An arginine on the surface of an aldo/keto reductase from Pseudomonadota makes a demanding neighbor: it is long, positively charged, and able to pair with an acid, hydrogen-bond or lie flat against a ring. What should a nanobody place around it? Every structure and every outcome here is computed; none is measured.

The target, possibly one domain of the full protein: MQFKPLGHTGINLPEICLGTMTFGEQNTQQEAFEQLNYALEHGLYFWDTAEMYSVPPKPETYGATETILGNWFAQHGQRDKVFLASKIAGPGFGGTHIRDGHTKFNSEHISQAIDGSLKRLKTDYIDLYQLHWPERHTNFFGTLAYGNQQAQNDYDTTPLEETLLALQKEINRGRIRYIGLSNETPWGTMKFLQLAENLALLQIVG

The starting nanobody: QVQLVESGGGLVQVGGSLRLSCVVSGSSSPIRYVGWYRQAPGKRREMVADIPSAGLKLYAGSVKGRFTISRDNAKKTSYLQMNNVKPEDTGVYYCRLFQGGDYWGQGTQVTVSS

Predicted starting complex, target first:
Amino acid sequence: MQFKPLGHTGINLPEICLGTMTFGEQNTQQEAFEQLNYALEHGLYFWDTAEMYSVPPKPETYGATETILGNWFAQHGQRDKVFLASKIAGPGFGGTHIRDGHTKFNSEHISQAIDGSLKRLKTDYIDLYQLHWPERHTNFFGTLAYGNQQAQNDYDTTPLEETLLALQKEINRGRIRYIGLSNETPWGTMKFLQLAENLALLQIVG
Amino acid sequence: QVQLVESGGGLVQVGGSLRLSCVVSGSSSPIRYVGWYRQAPGKRREMVADIPSAGLKLYAGSVKGRFTISRDNAKKTSYLQMNNVKPEDTGVYYCRLFQGGDYWGQGTQVTVSS
């Protein structure tokens, strides 16, 4: 098993992580359990999920992937063998069905997202919690979506410092262990890291 | 209110062993997370190991296989067993706790000598 560092922590995790985005759409719970059991048996203990899964995002399968993982944890009692990553959905992608459209990265919405994920996952903590995509408008999941956004809804974009403080609060509560970024621009990544250093109290790993 | 007190540091020969303890007081709640960090002279504080309430222990690559983190929830105590120590393990060792806030102990010195 090959290992890679988690950010700048010096902690090594398996290079390969188990993606779960098809659980509850293309894969039944039984098929998902077979994959989870096989992965753990072979030392693949780094599992990656998200609140918005399954993919493609639909109201009918929203949260299904986390629910299937939670059922696995409840049946097998092996939460302590898994390094579990999940993600909070931002606005504009995945539709309004996620948390009734409360998908900003402010303290209230982050708390709600973690509440939901912990309930579906049937655990009291997440090892790595990631911002699934930026709250601000970017050309990440579709150029047309960003271009159309210039004539868009009035979004009150959460300042990046406020997001970091909200995530730090959840670390202090013991509900998330490490924080990460997904589908972020180089600018956004550098800005988050700069703010984390300036605050001195935040522990951001990747 | 919450206080962390490390103990068990001292002088240890290369290849030897040492056991550090971190006692948490001033909290009635169960401890969810404990981490051990170290700081060598002139270097930044670095993570050594951590342990959540019921979960996978994580270790820095430099200590994996040599150090073991553990906890005794009844005593609200975390332990860092240091085996096969090396000169680069020299530094001040701190425990860290997340319990409604971010808390650090005062540190305990570990010196590895030849």

Residues are counted sequentially along each chain, not by an antibody numbering scheme. The arginine is the target's Arg177. In the starting model, the binder's Asp50, in the second CDR loop, forms a salt bridge with it, while Pro52 and Leu58 pack nearby. Arg32, in the first loop, pairs with the target's Asp124. Phe98, in the third, lies on Ile171 and Asn172. This design is the first template, the version each step is compared with until a better one replaces it.

What happens if two contacts change at once, with arginine 32 to tyrosine and phenylalanine 98 to serine? Arg32 holds its salt bridge with the target's Asp124 and packs on Gly174; Phe98 covers Ile171 and Asn172. The double mutant ranks worse, and the template stays. The model gives no dependable placement for either new side chain. Tyrosine lacks arginine's positive charge and serine has little greasy surface, so both losses may contribute, but the pair can't be separated.

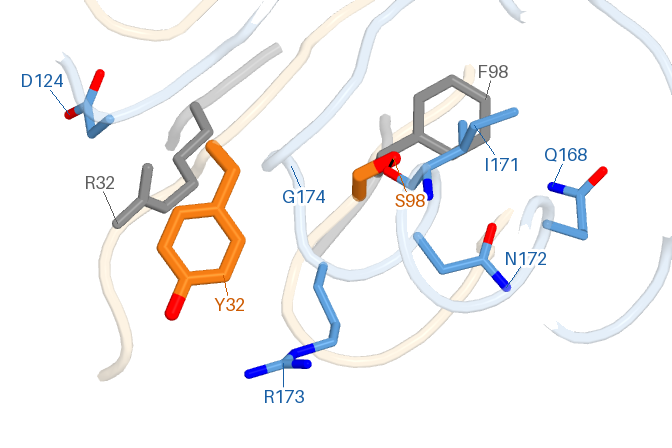
The old side chains (gray) and new ones (orange) for arginine 32 to tyrosine and phenylalanine 98 to serine, near the target's Asp124, Ile171 and Asn172 (blue). Each close-up shows one of several predicted models, with close polar atoms joined by dashes; the text counts only contacts that most of the models share.

Is there room for a side chain at the binder's Gly101, in the third loop? It only grazes the target's Asn172, and the mutation is glycine 101 to asparagine. This is a far poorer predicted binder, so the template is unchanged. No reliable contacts emerge for Asn101; the added bulk may simply not fit the loop.

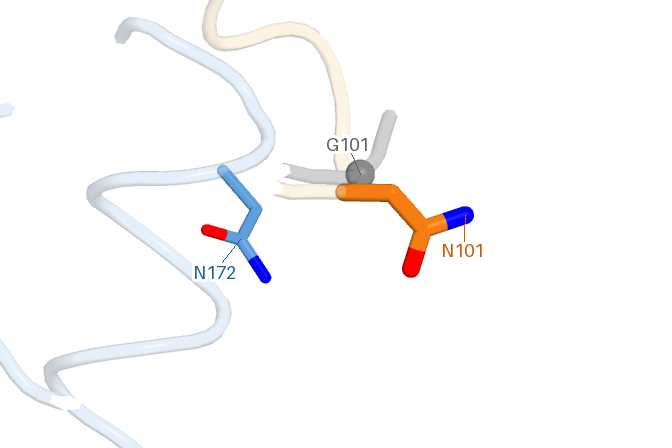
Glycine 101 to asparagine, laid onto the earlier design's pose, beside the target's Asn172.

Could Phe98 use a hydroxyl? Phenylalanine 98 to tyrosine keeps the ring that packs on the target's Ile171 and Asn172, and isoleucine 51 to valine trims a second-loop residue lightly touching Arg177. Together they rank worse, and neither is kept. With no trustworthy pose for the variant, the contacts don't say which mutation is responsible.

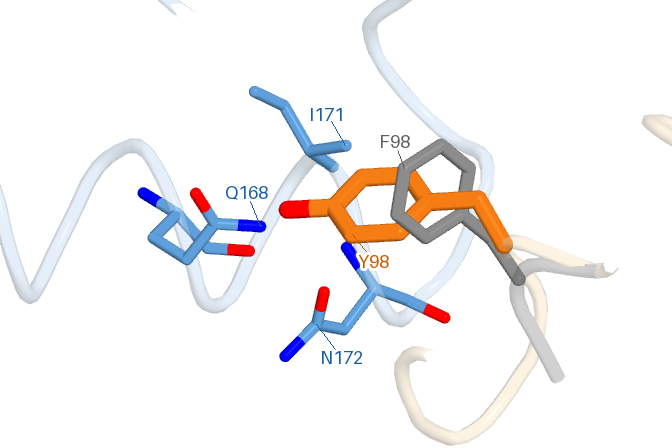
Phenylalanine 98 to tyrosine, laid onto the earlier design's pose, near the target's Ile171 and Asn172.

How much rides on the acid facing Arg177? Aspartate 50 to serine replaces the residue that forms that salt bridge and also hydrogen-bonds to the target's Tyr178. In the same step, glycine 100 to histidine alters a third-loop residue whose backbone bonds to the backbone of Asn172. The pair is predicted to diminish binding greatly, and the template stands. Its interface can't be modelled dependably. Serine has no charge to offer an arginine, a likely part of the problem, though histidine 100 may share the blame.

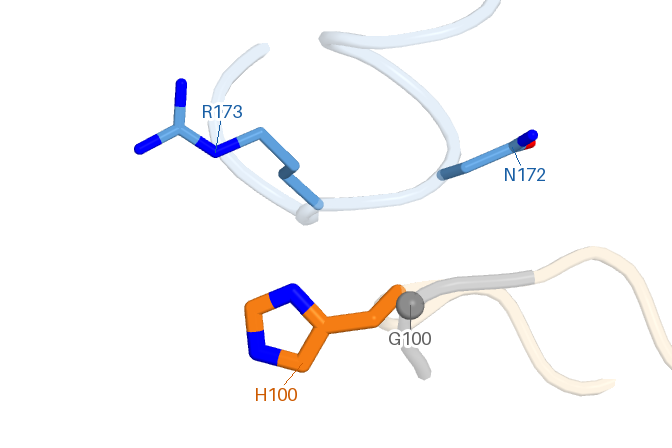
Glycine 100 to histidine, laid onto the earlier design's pose, near the target's Asn172 and Arg173.

Would a flexible, ringless side chain serve at 98? Phenylalanine 98 to leucine swaps the group on the target's Ile171 and Asn172, while aspartate 102 to glutamate lengthens an acid that just brushes Asn172. This combination ranks better, and both mutations enter the template. Leu98 packs on the same two residues, and Glu102 still only brushes Asn172. Elsewhere, Arg32 gains a hydrogen bond to the backbone of Arg173 and Arg44 a salt bridge with Glu197. These new polar contacts may help, but neither mutation can be credited alone.

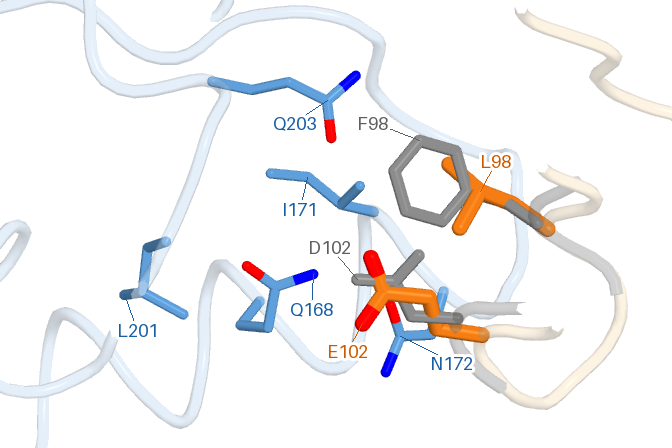
Phenylalanine 98 to leucine and aspartate 102 to glutamate, near the target's Ile171 and Asn172.

What of the second loop's Tyr59, which lightly touches the target's Gly10 and Ile11? Here tyrosine 59 to threonine is joined by glycine 100 to glutamine, at the position whose backbone bonds to that of Asn172. The result is a far poorer predicted binder, and the template holds. The modelled complex is too uncertain to show why; losing an aromatic ring and crowding a glycine are both possible causes.

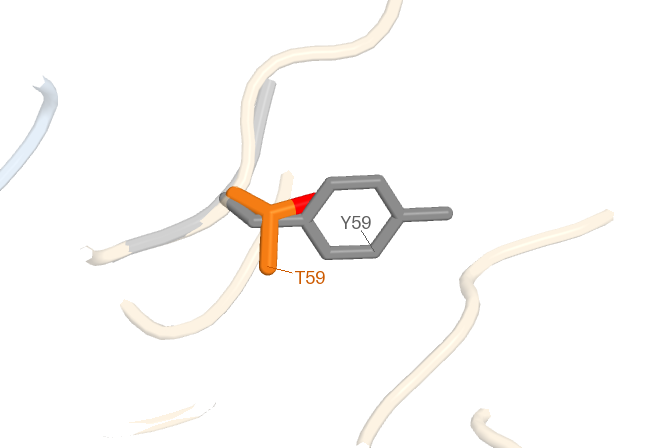
Tyrosine 59 to threonine, laid onto the earlier design's pose, with no target residue close enough to be drawn.

Does the aromatic ring belong back at 98? Leucine 98 to phenylalanine restores it where leucine packs on the target's Ile171 and Asn172, and glycine 55 to asparagine adds a polar side chain where glycine grazes Asp80 and Tyr125. Binding is predicted to diminish, so Leu98 and Gly55 remain. Yet the contacts look rich: Phe98 reaches Ile171, Gly174, Ile176 and Arg177, and Asn55 packs on Tyr45 and hydrogen-bonds to the backbone of Lys81. The binder shifts, however, and Arg32 loses its bond to the backbone of Arg173. Those losses may outweigh the gains.

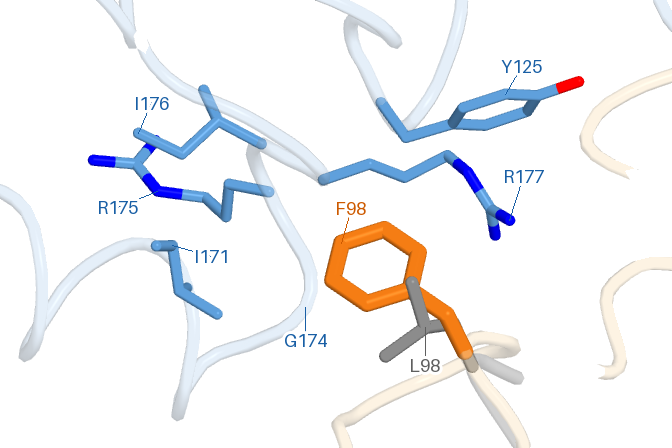
Leucine 98 to phenylalanine, with the old binder laid onto the new pose, near the target's Tyr125, Gly174 and Arg177.

Can a larger ring do more beside Arg177? Tyr33, in the first loop, lightly touches that arginine and the target's Gln203; the mutation is tyrosine 33 to tryptophan. Alone, it ranks far worse, and Tyr33 stays. No credible set of contacts comes with it, so the reason stays open, though tryptophan's size may be hard to accommodate here.

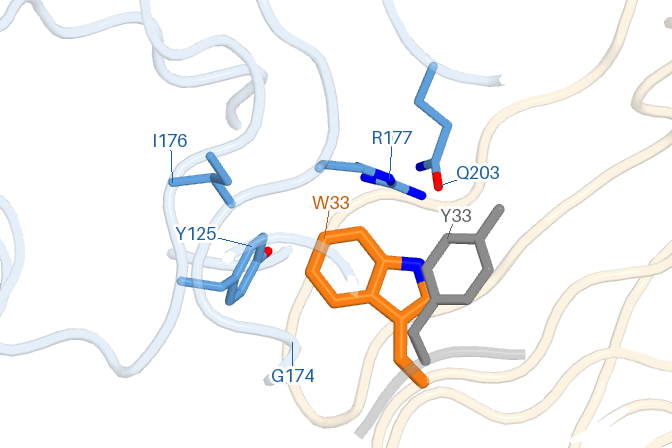
Tyrosine 33 to tryptophan, near the target's Tyr125, Arg177 and Gln203.

And if a neighbor changes too? Tyrosine 33 to tryptophan returns, now with proline 52 to asparagine, replacing a second-loop residue that packs on the target's Tyr125 and Arg177. This time the design ranks better, and the template takes both. The binder shifts: Trp33 packs on Phe83, Tyr125 and Arg177 and hydrogen-bonds to Asp127, while Asn52 hydrogen-bonds to the backbone of Asp80. Since tryptophan alone fared badly, the smaller, polar asparagine may be what lets the broad ring settle.

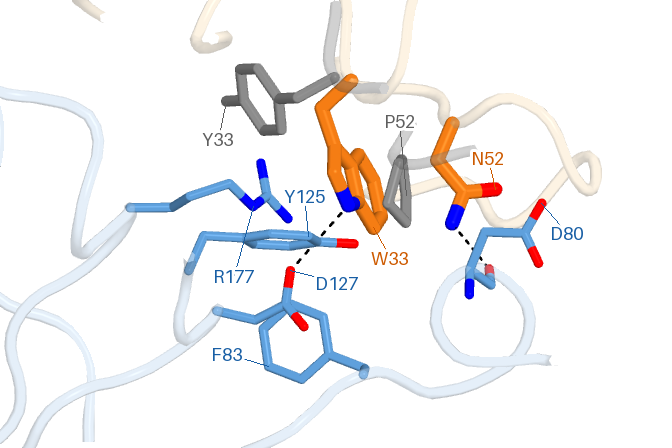
Tyrosine 33 to tryptophan and proline 52 to asparagine, with the old binder laid onto the new pose, near the target's Asp80, Phe83, Tyr125, Asp127 and Arg177.

With Asn52 in place, is the tryptophan still needed? Tryptophan 33 to tyrosine tests that, taking away the ring on Phe83, Tyr125 and Arg177. The variant is a far poorer predicted binder, and Trp33 stays. Tyr33 still packs on Tyr125 and Arg177 and hydrogen-bonds to both Tyr125 and Asp127, but it no longer packs on Phe83. The smaller ring probably covers too little surface.

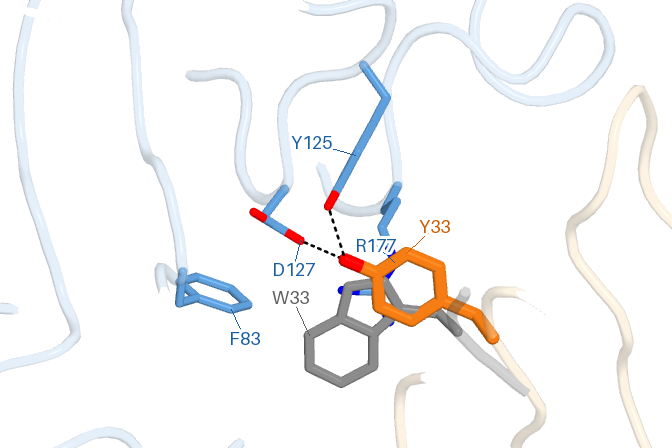
Tryptophan 33 to tyrosine, near the target's Phe83, Tyr125, Asp127 and Arg177.

Would a compact, greasy group suit position 101? Gly101 now lightly touches the target's Asn172, Arg173 and Gly174, and the mutation is glycine 101 to valine. It ranks worse; the glycine stays. Val101 still makes only light contact, while Trp33 loses its bond to Asp127 and Glu102 its backbone-to-backbone bond with Asn172. The extra bulk may disturb the loop.

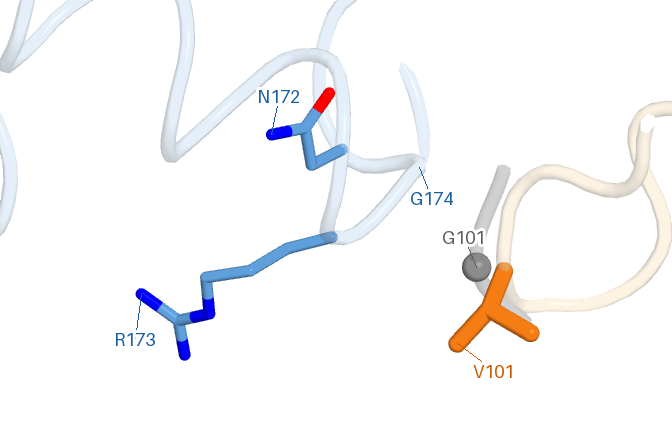
Glycine 101 to valine, near the target's Asn172, Arg173 and Gly174.

Might a large ring find more to hold there? Glycine 101 to phenylalanine starts from the same light touches on Asn172, Arg173 and Gly174. This too is a poorer predicted binder, leaving the template as it was. For all its size, Phe101 just skims Asn172 and Arg173, so its bulk seems to buy little.

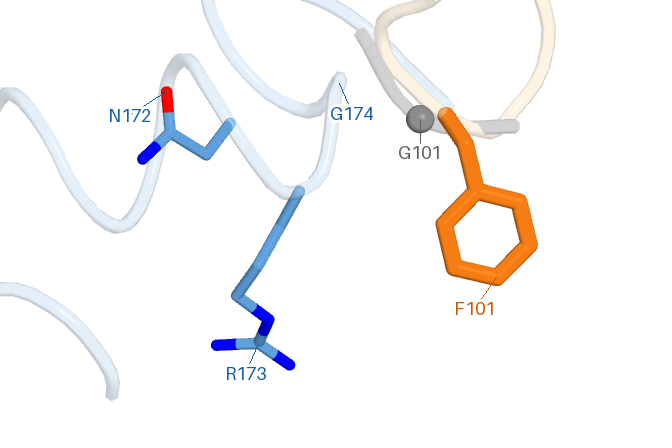
Glycine 101 to phenylalanine, near the target's Asn172, Arg173 and Gly174.

Can tyrosines replace two arginines? Arginine 32 to tyrosine removes the salt bridge with the target's Asp124 and the packing on Tyr125; arginine 96 to tyrosine changes a third-loop residue lightly touching Ile171, Arg177 and Leu202. The pair ranks worse, and both arginines stay. The binder adopts a different pose, with Tyr32 on Asn172 and Tyr96 on Lys169. Losing the positive charge that faces Asp124 is a plausible cause, but the step doesn't isolate it.

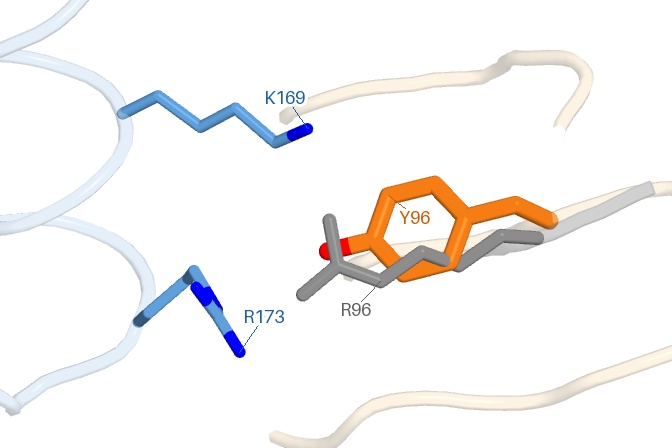
Arginine 96 to tyrosine, with the old binder laid onto the new pose, near the target's Lys169 and Arg173.

What if the second loop's greasy Leu56 becomes charged? Leucine 56 to lysine alters a residue packed on the target's Tyr45, Lys81 and Val82, and glycine 101 to aspartate adds an acid where glycine makes its light touches. Predicted binding falls sharply, and the template survives. The model offers no firm contacts for either. A lysine near the target's Lys81 could meet like charge, though Asp101 may be just as much at fault.

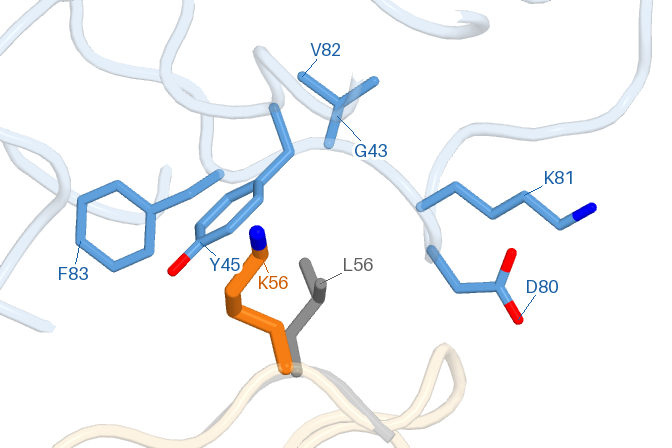
Leucine 56 to lysine, laid onto the earlier design's pose, near the target's Tyr45, Lys81 and Val82.

Is leucine the best occupant of 98 now that its surroundings have changed? It packs on the target's Gly174 and Arg177, and the mutation is leucine 98 to tyrosine. On its own, this is predicted to boost binding, and Tyr98 joins the template. It packs on Tyr125, Gly174 and Arg177 and hydrogen-bonds to the backbone of Gly174. Arg96 also gains a bond to the backbone of Arg177, and Tyr37 one to Tyr178, although Trp33 loses its bond to Asp127. A ring carrying a hydroxyl can pack and hydrogen-bond at once, which probably helps.

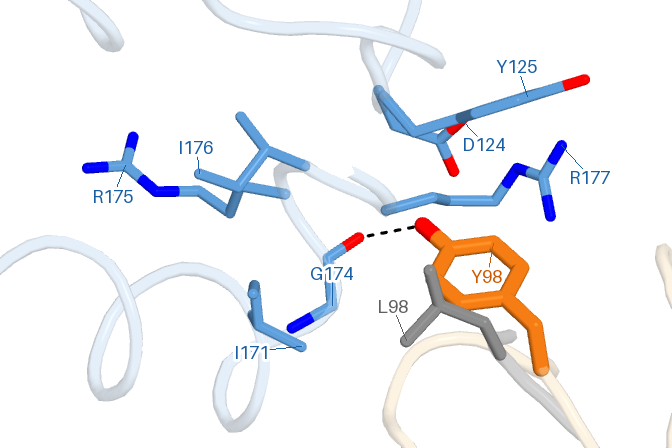
Leucine 98 to tyrosine, near the target's Tyr125, Gly174 and Arg177.

Is positive charge all that matters at 32? Arginine 32 to lysine keeps the charge facing Asp124 beside Tyr125, while arginine 96 to asparagine removes a charge that sits close to Arg177 but whose side chain bonds to that residue's backbone. The double mutant ranks far worse, and neither is adopted. Lys32 keeps both the salt bridge and the packing, and Asn96 still hydrogen-bonds to Arg177. Tyr37 loses its bond to Tyr178, and Trp104 its packing on Leu202; those losses may matter, but the contacts don't fully explain so large a drop.

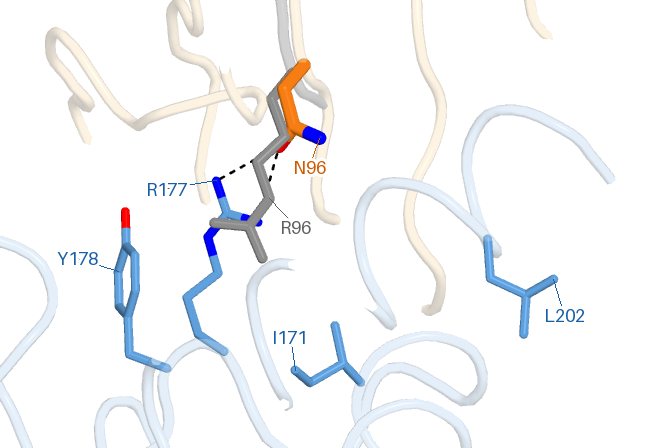
Arginine 96 to asparagine, near the target's Ile171, Arg177, Tyr178 and Leu202.

What does arginine 32 to tyrosine do by itself? Again the salt bridge with Asp124 and the packing on Tyr125 are at stake. The single mutation makes a far poorer predicted binder, and Arg32 stays. The binder shifts, Tyr32 lands on the target's Phe93 and Phe141, and Leu58 lets go of Ile11. An uncharged ring can't replace the pairing with Asp124, which is the likeliest reason.

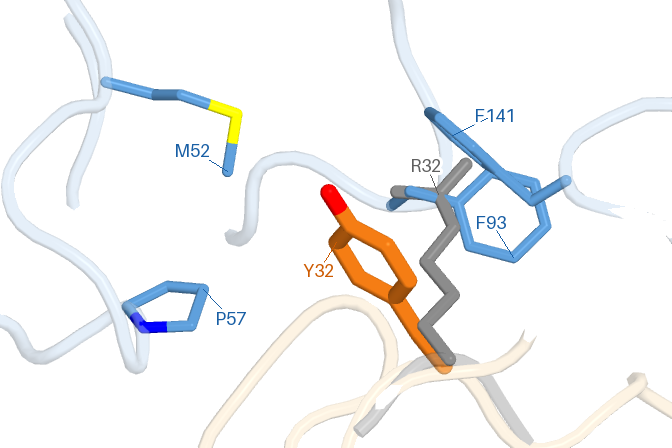
Arginine 32 to tyrosine, with the old binder laid onto the new pose, near the target's Phe93 and Phe141.

And could a broad ring take over from Arg96? Arginine 96 to tryptophan gives up the side-chain bond to the backbone of Arg177, along with the nearby like charge. It ranks far worse, so the template keeps its arginine. Trp96 scarcely meets Arg177, and Tyr37 loses its bond to Tyr178. Shedding the like charge evidently doesn't make up for what is lost, perhaps the hydrogen bonding above all.

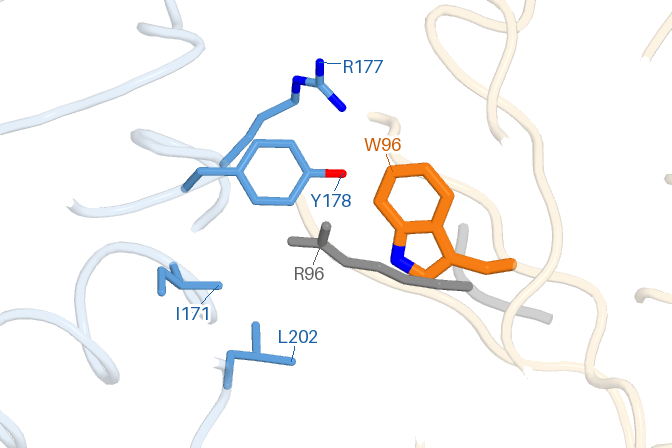
Arginine 96 to tryptophan, near the target's Ile171, Arg177, Tyr178 and Leu202.

The best design overall is therefore the template carrying Trp33, Asn52, Tyr98 and Glu102. It ranks far better than the start, with moderate confidence in its modelled interface.

The final nanobody: QVQLVESGGGLVQVGGSLRLSCVVSGSSSPIRWVGWYRQAPGKRREMVADINSAGLKLYAGSVKGRFTISRDNAKKTSYLQMNNVKPEDTGVYYCRLYQGGEYWGQGTQVTVSS

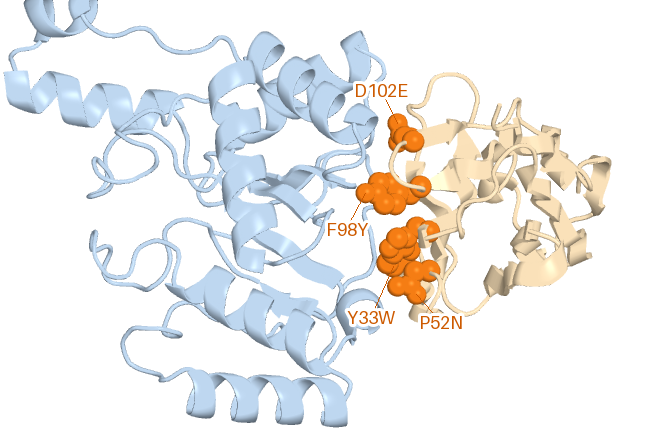
The whole final complex, with the target in pale blue, the binder in pale orange, and the side chains that differ from the start as orange spheres.

What, then, does this target want from a binder? The predictions favor surrounding Arg177 with varied chemistry. Trp33 supplies a broad ring, but only with Asn52 beside it; with Pro52 it ranks far worse. At 98, tyrosine is favored in the final setting, although it ranked worse in the starting one alongside a change at 51. Arg96 is best left as arginine, since every replacement ranks worse, tryptophan even on its own.

Farther out, Arg32 suits the acidic Asp124. Tyrosine fails there alone, and lysine did poorly too, though alongside a change at 96. Gly101 is best kept bare: asparagine, valine and phenylalanine each rank worse alone. Asp50, Leu56, Tyr59 and Gly100 also look worth keeping, as an acid, a greasy group, a ring and a glycine, but they were changed only in pairs, so that advice is tentative. So is any credit to Glu102, which arrived with another mutation. Above all, the predictions warn against adding bulk to the third loop's glycines, giving up the charge that faces Asp124, or judging a large ring without its neighbors.